Our starting design is an antibody Fv set against a carrier domain-containing protein from Actinomycetes. None of these binders has been made or tested, so every structure and outcome is computed.

Target: MTSGTESRTDDVQGVVLDFLRARTGAEWDAERDLFAEGGLSSLFAMELVVHLEQCFDVEIAGPDLRLDNFRTVRAMTALVDRLRAGGAGG

Starting design: VH: EVKLVESGGGLVQPGGSLRLSCATSGFTFEWLEMAWVRQPPGKALEWLAFISTEARGETTDYSASVKGRFTISRDNSQSILYLQMNTLRAEDSATYYCARLLSGLYPLRYWGQGTLVTVSA VL: QVLMTQTPLSLPVSLGDQASISCRSSQSLVDSNGNTFLEWYLQKPGQSPKLLIYKASIRHSGVPDRFSGSGSGTDFTLKISRVEAEDLGVYYCFQSLYVPSTFGGGTKLEIK

Computed backbone of the complex, before any changes:
């Protein structure tokens, strides 16, 4: 028997995908390259950094500010997972 | 600096209504999920309500103690979270906190200082 | 709804002591991906609660390493290896897996 009416799950990828759909009006998947020829602007890349930092309470600086980390939703998910696991004691 | 400031508390008669506001700053409000939590004097914290982001449909959930009487809502243009409290009872007397979640239904990361609601005849 | 039972209700300590607080849930707090949705909060006198630990064992940024969380399934423990004056207050466990989300009853850490 379940107690409670609804359960939750960790969904970093889903949060990022929902953001992309809301901001671009386009459909995305985990593998689509955001910055391929004719892709999203560098200003939007800055917005992605801020969005990840605010939503997941991570700091993205120095070596982590690399285009490869933001090229796909899969890459951004992996970045967030790594930063949360490697944060200073928490 | 992330700030959450609750207001709108006060003394109200049983059966009355109040609307609490939570003014927010220091973050992009529409990107983050929000909640209300209360604490009756000398008692434990009680989670009350949740609202998701616009991107996720602004869906809501409530504790059984307030469902049907309280309504959580958000004004993304003004960066304000609301709690409409109707049909107030003595047991609703508490300090009410707004809180910002980390996304994905993660913990209650940031909390306001609270606003006191007292329901008495 | 998921019942969260904390023990003890009150925990008197001397500064420098180790402290251990127990939380038991009526349901497993592990989701289908193996993540545990158990959190610990500290509410110092006159203040709002602050996040200490999430996912049972991950310290939130800025939380001293003398705090550690452990446990799985339904049984969880918060330990403080050397209690300091700023650690005094009421500790709450919280489950965020099921709706409604629920707090434990609290454990007051206080000086003997």
């Amino acid at each position: 028997m379940t107690s409670g009416t609804e359960s939750r799950t960790d969904d970093v990828q889903g949060v990022v995908l929902d953001f992309l759909r809301a901001r671009t009006g386009a459909e995305w998947d985990a593998e689509r390259d955001l910055f391929a020829e004719g892709g999203l602007s560098s200003l939007f890349a800055m917005e992605l950094v801020v969005h990840l930092e605010q939503c997941f309470d991570v700091e993205i600086a120095g070596p982590d500010l690399r285009l490869d980390n933001f090229r796909t939703v899969r890459a951004m998910t992996a970045l967030v997972d790594r930063l949360r696991a490697g944060g200073a004691g928490g | 600096e992330v700030k959450l400031v609750e207001s709108g508390g006060g003394l109200v008669q049983p059966g009355g209504s109040l609307r609490l506001s939570c003014a927010t700053s220091g973050f992009t409000f529409e990107w983050l999920e929000m909640a209300w939590v209360r604490q009756p004097p000398g008692k434990a914290l009680e989670w009350l309500a949740f609202i998701s982001t616009e991107a996720r449909g602004e869906t809501t959930d409530y504790s059984a103690s307030v469902k049907g009487r309280f309504t959580i809502s958000r004004d993304n243009s003004q960066s304000i979270l609301y709690l409409q409290m109707n049909t107030l009872r003595a047991e609703d007397s508490a300090t009410y906190y707004c809180a910002r979640l980390l996304s994905g239904l993660y913990p209650l990361r940031y909390w306001g200082q609270g606003t006191l609601v007292t329901v008495s005849a | 709804q998921v019942l969260m039972t904390q023990t003890p209700l009150s925990l008197p300590v001397s500064l420098g002591d180790q402290a251990s607080i127990s939380c038991r849930s009526s349901q497993s707090l592990v989701d289908s991906n193996g993540n545990t949705f158990l959190e610990w909060y500290l509410q110092k006198p006159g203040q709002s609660p602050k996040l200490l630990i999430y996912k049972a064992s991950i310290r939130h940024s800025g939380v001293p390493d003398r705090f550690s969380g452990s446990g799985s399934g339904t049984d969880f423990t918060l330990k403080i290896s050397r209690v300091e004056a700023e650690d005094l207050g009421v500790y709450y466990c919280f489950q965020s897996l099921y709706v409604p989300s629920t707090f434990g009853g609290g454990t007051k850490l206080e000086i003997k």

H: and L: mark the binder's heavy and light chains, each numbered sequentially, and target residues have no prefix. The heavy chain lies across the target's helices, with H:W31 against F19 and H51, H:S103 against V15, C55 and F56, and H:R56 paired with D11 and D18. The light chain follows the N-terminal loop from E6 to D10. Each candidate is made from the best design so far, which we call the parent.

Is the H:L102Y candidate a better binder than the starting design? No, they are predicted to be on par. Leucine at this CDR-H3 position rests against D57, while tyrosine also reaches F56 and hydrogen bonds to D57. The added contacts bring no clear advantage, so leucine stays.

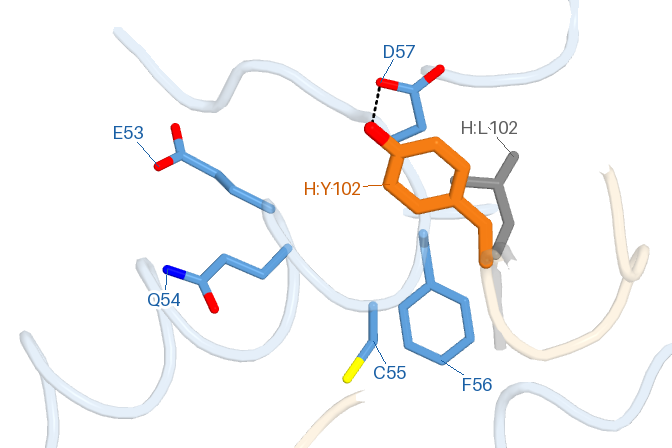
H:L102Y near F56 and D57, with the old side chain gray, the new one orange and the target's residues blue. Dashes in these pictures mark polar contacts in a single prediction; the text counts only contacts that most of the models share.

What is your verdict on H:R109S: tighter, looser or the same? Much looser, by prediction. This CDR-H3 arginine forms a salt bridge with D57. Serine has neither the charge nor the reach for that, which probably explains why the candidate finds no reliable placement on the target.

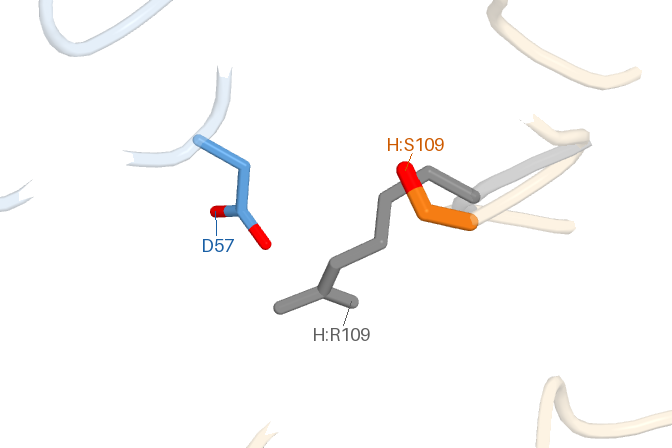
H:R109S beside D57, laid onto the parent's pose.

Does L:L97V push affinity up or down? The computed affinity goes sharply down. In CDR-L3, leucine lies against R8, and their backbones share a hydrogen bond. With valine the binding geometry becomes uncertain, perhaps because branching so near the main chain disturbs that pairing.

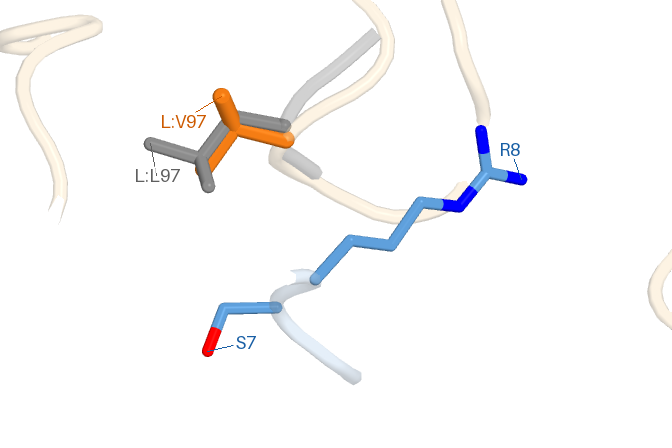
L:L97V near S7 and R8, laid onto the parent's pose.

Does L:I58V/L:S101R build on what the parent does, or undermine it? It badly undermines predicted binding. L:I58 touches G90 at the target's tail, and L:S101 hydrogen bonds to R8. The candidate has no dependable pose. Placing a bulky positive side chain beside R8 is a plausible cause, but we cannot separate the two substitutions.

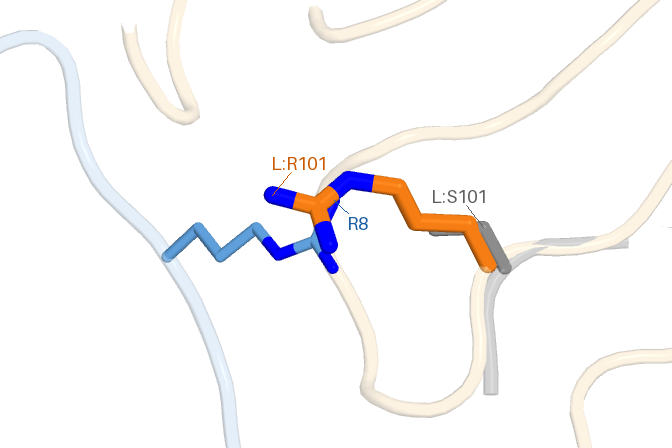
L:S101R beside R8, laid onto the parent's pose.

Is H:F27N an upgrade or a downgrade? A predicted downgrade, with no settled fit. This CDR-H1 phenylalanine only grazes Q54, so direct contact explains little. Its ring may support the loop in a way that small, polar asparagine cannot.

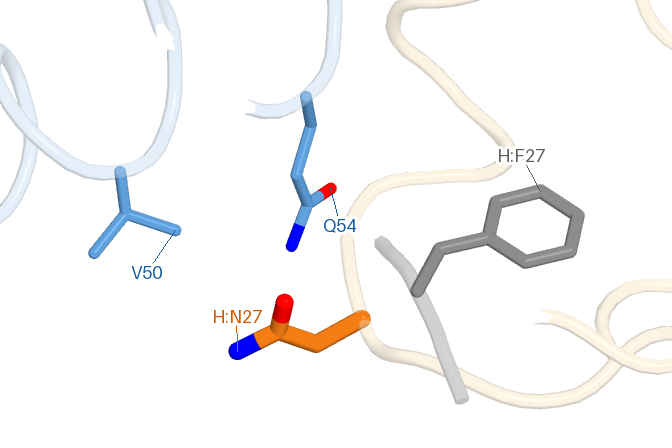
H:F27N near V50 and Q54, laid onto the parent's pose.

Would H:F27I make a better binder than the parent? No, a far poorer one in the model, and again the pose is unresolved. Isoleucine is hydrophobic, yet it cannot stand in for the ring near Q54. Both replacements suggest that the loop depends on phenylalanine's size and flat shape.

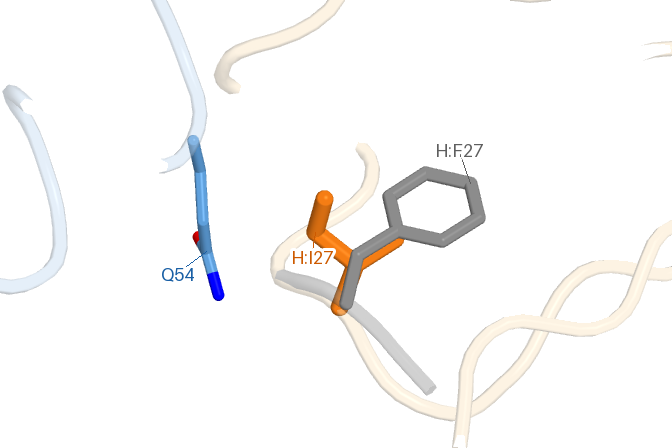
H:F27I beside Q54.

Tighter, looser or unchanged with H:W31D? Binding is expected to be much looser. This CDR-H1 tryptophan spreads over F19, E47, V50, H51 and Q54. Aspartate yields no trustworthy complex, probably because it is too small to cover that patch, and its charge may also repel E47.

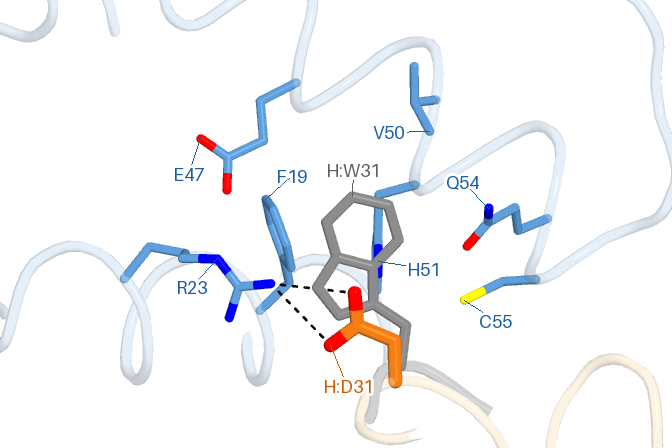
H:W31D among F19, E47, V50, H51 and Q54.

Which way does H:R100K/L:Y54S move affinity? Far down, according to the prediction. H:R100 in CDR-H3 hydrogen bonds to the backbone of Q54, while framework residue L:Y54 brushes R84 and G90. The candidate cannot be placed reliably. Lysine may miss that bond, or serine may leave a hollow where the ring was, and we cannot tell which matters.

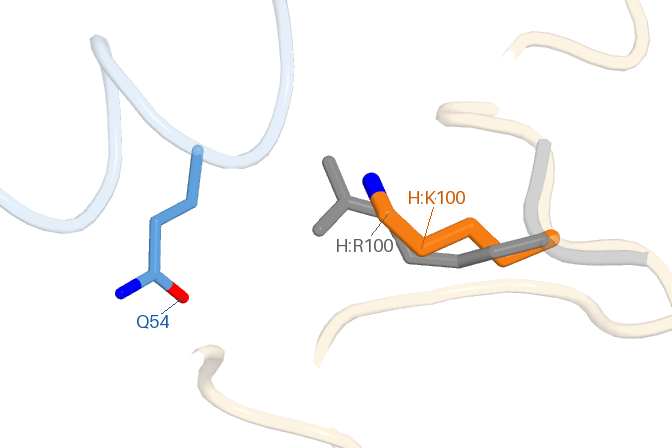
H:R100K beside Q54, laid onto the parent's pose.

Does H:W31D/L:V99S strengthen or weaken the parent's hold? It greatly weakens the modelled hold, leaving no clear pose. Besides removing the tryptophan from the helices, it replaces a valine that rests on E6 and pairs with its backbone. Since H:W31D alone is already very damaging, we learn only that L:V99S does not rescue it.

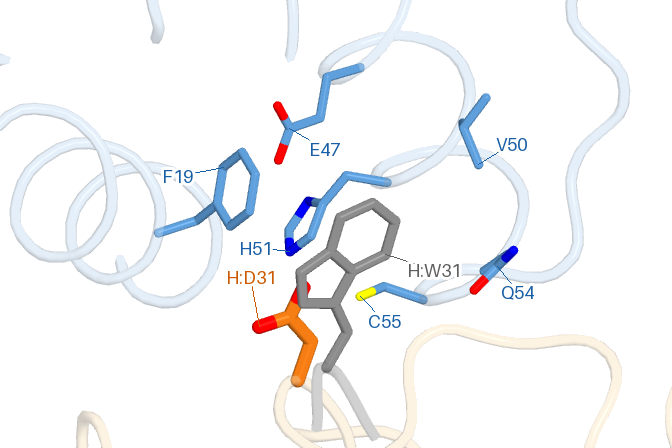
H:W31D near F19, E47 and H51, laid onto the parent's pose.

Would you call H:L32T an upgrade or a downgrade? A large downgrade in computed binding. This CDR-H1 leucine sits against Q54 and C55, and with threonine the fit is undetermined. A shorter, more polar side chain probably fills that space poorly.

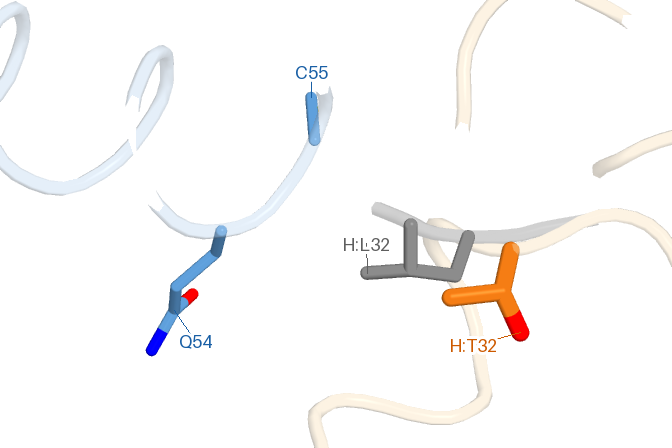
H:L32T beside Q54 and C55.

Is H:P107V a better binder than the parent, which is still our starting design? Yes, it is predicted to be better, and it becomes the parent. Neither proline nor valine keeps a steady contact with the target, and the backbone bond between L:V99 and E6 is lost, so the contacts do not explain the gain. Removing proline's constraint may let CDR-H3 settle more comfortably.

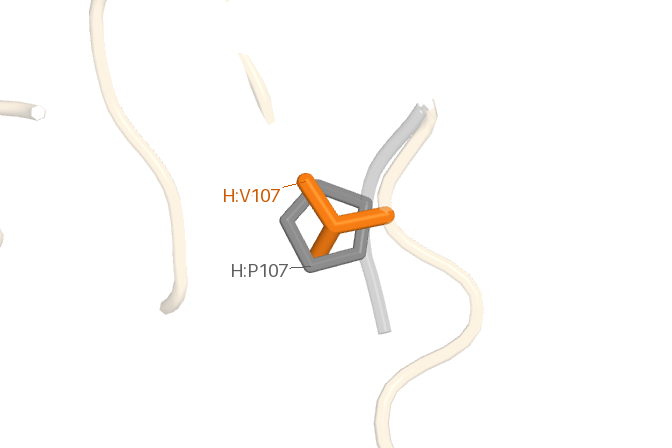
H:P107V, with no target residue close enough to be drawn.

How do you judge H:W31T: tighter, looser or the same? Much looser in the prediction, with no convincing placement. Threonine is uncharged, yet it too fails to replace the ring against F19 and H51. Lost surface coverage therefore looks like a better explanation at this position than charge alone.

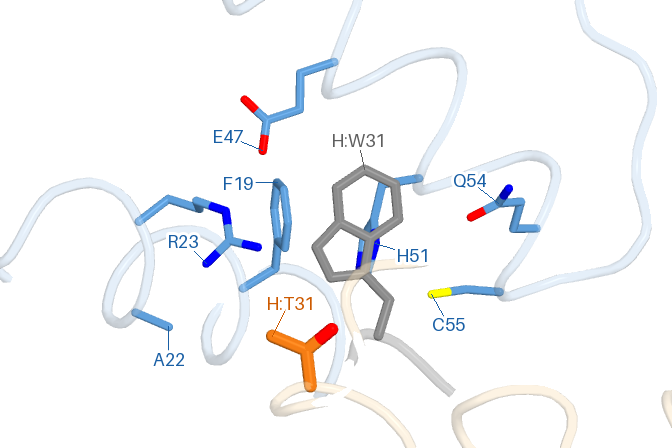
H:W31T among F19, E47, H51 and Q54.

Does H:S103Q/L:L97F raise or lower affinity? It raises the predicted affinity, and both substitutions are carried forward. In CDR-H3, glutamine keeps serine's packing against V15, C55 and F56 and its backbone bond with C55, while its own backbone gains a hydrogen bond to R84. In CDR-L3, phenylalanine keeps the backbone bond with R8 and adds packing against S7 and R8. The bond between L:V99 and E6 also returns. The larger side chains may fit more snugly, but neither can take the credit alone.

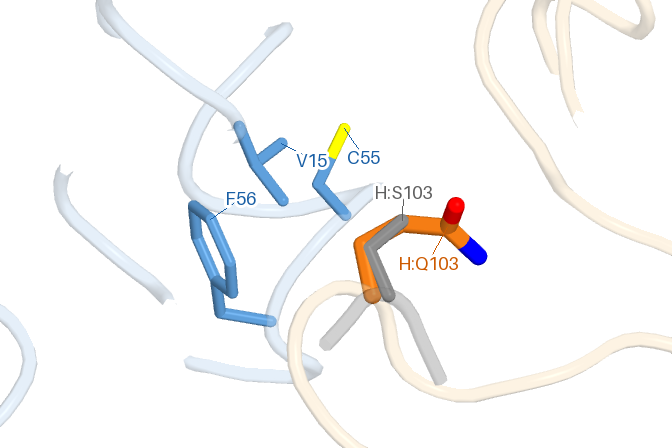
H:S103Q near V15, C55 and F56.

Does H:L32M build on this parent or undermine it? It builds on it, improving modelled binding, and becomes the new parent. Leucine by now only skims Q54 and C55, whereas methionine packs against both, plausibly because it is longer and more flexible. Next door, H:W31 trades E47, V50 and Q54 for D18 and A22, and H:R56 gains a hydrogen bond to the backbone of G14.

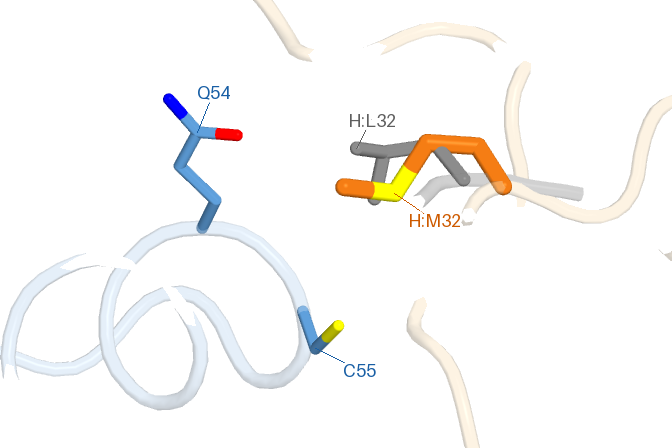
H:L32M beside Q54 and C55.

Is H:G104E a step up or a step down? A long step down in predicted binding. This CDR-H3 glycine forms a backbone-to-backbone hydrogen bond with D11. Glutamate leaves the pose in doubt, probably because it forces bulk and negative charge into a close approach beside acidic D10 and D11.

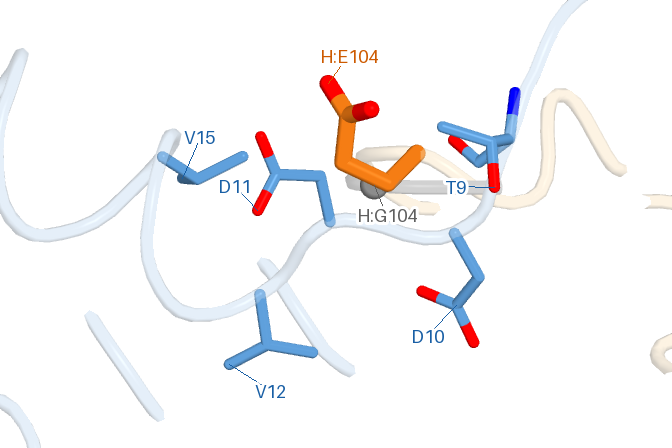
H:G104E near D10, D11 and V12.

Does H:W31F/L:H60A bind better than the parent? No, the prediction puts them level, and the parent stays. Phenylalanine holds on to F19, A22 and H51 and exchanges D18 for R23, which suggests that a smaller aromatic ring can serve. Alanine, like histidine, hardly meets D57. H:E30 gains a salt bridge with R23 and L:S61 gains hydrogen bonds to D57, while H:T28 loses its bonds to Q54 and H:R56 its packing on D18. These changes may cancel.

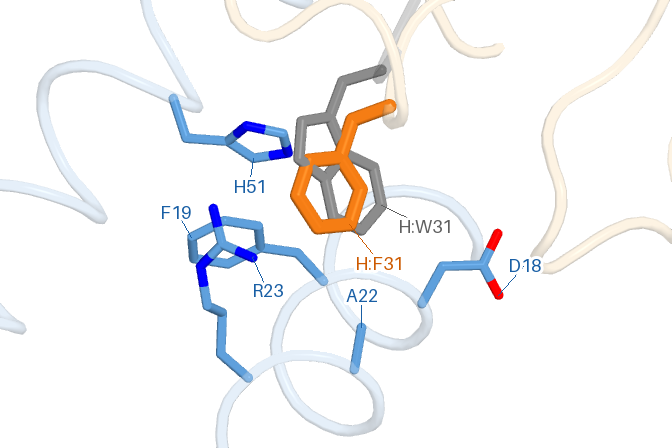
H:W31F among D18, F19, A22, R23 and H51.

And L:H60A alone: tighter, looser or the same? About the same in the model, so it is not kept. Either side chain at this CDR-L2 position makes only glancing contact with D57. L:S61 gains a hydrogen bond to D57 as H:Y110 loses one, and H:R56 loses its bond to G14. The histidine itself seems to contribute little.

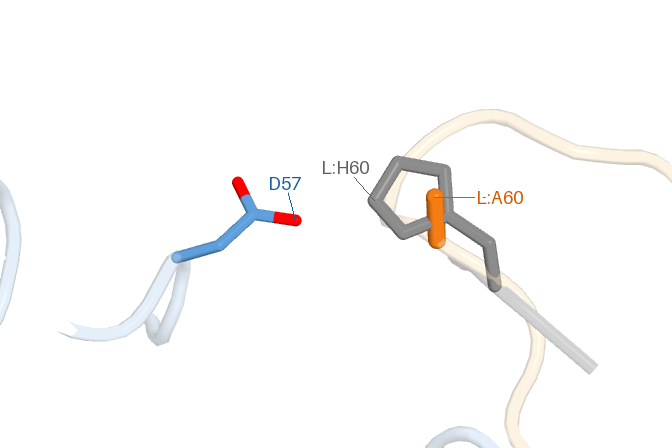
L:H60A beside D57.

The best design overall is H:L32M/H:S103Q/H:P107V/L:L97F, which has a confidently modelled interface and is predicted to bind far better than the start.

Final design: VH: EVKLVESGGGLVQPGGSLRLSCATSGFTFEWMEMAWVRQPPGKALEWLAFISTEARGETTDYSASVKGRFTISRDNSQSILYLQMNTLRAEDSATYYCARLLQGLYVLRYWGQGTLVTVSA VL: QVLMTQTPLSLPVSLGDQASISCRSSQSLVDSNGNTFLEWYLQKPGQSPKLLIYKASIRHSGVPDRFSGSGSGTDFTLKISRVEAEDLGVYYCFQSFYVPSTFGGGTKLEIK

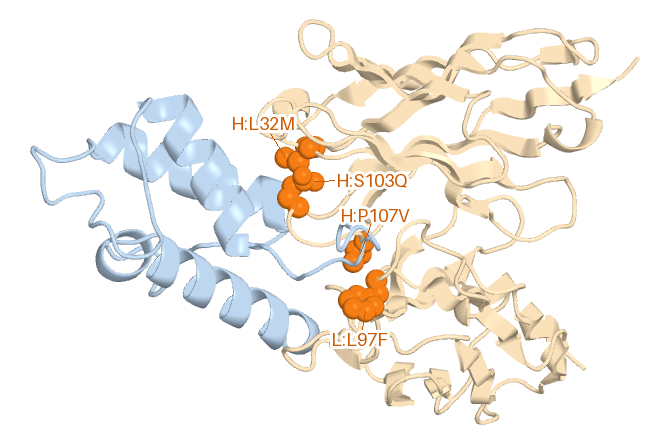
The whole final complex, with the target pale blue, the binder pale orange and the side chains that differ from the start as orange spheres.

So what does this target want from a binder? On its helices, the predictions favor an aromatic ring at H:31 to cover F19 and H51, and a long, flexible hydrophobic side chain at H:32 to reach Q54 and C55. Its acidic residues take positive partners: H:R109 for D57 and, judging from contacts alone, H:R56 for D11 and D18 and L:K55 for D10. Backbone pairing holds H:103 to C55, H:G104 to D11, and CDR-L3 to E6 and R8, with glutamine at H:103 and phenylalanine at L:97 favored as a pair. Behind the contact surface, the predictions prefer phenylalanine at H:27 and valine over proline at H:107, possibly for loop shape.

They argue against small polar residues at H:27, H:31, H:32 and H:109, against isoleucine at H:27 or valine at L:97, and against glutamate at H:104. More tentatively, they also warn against facing R8 with an arginine at L:101.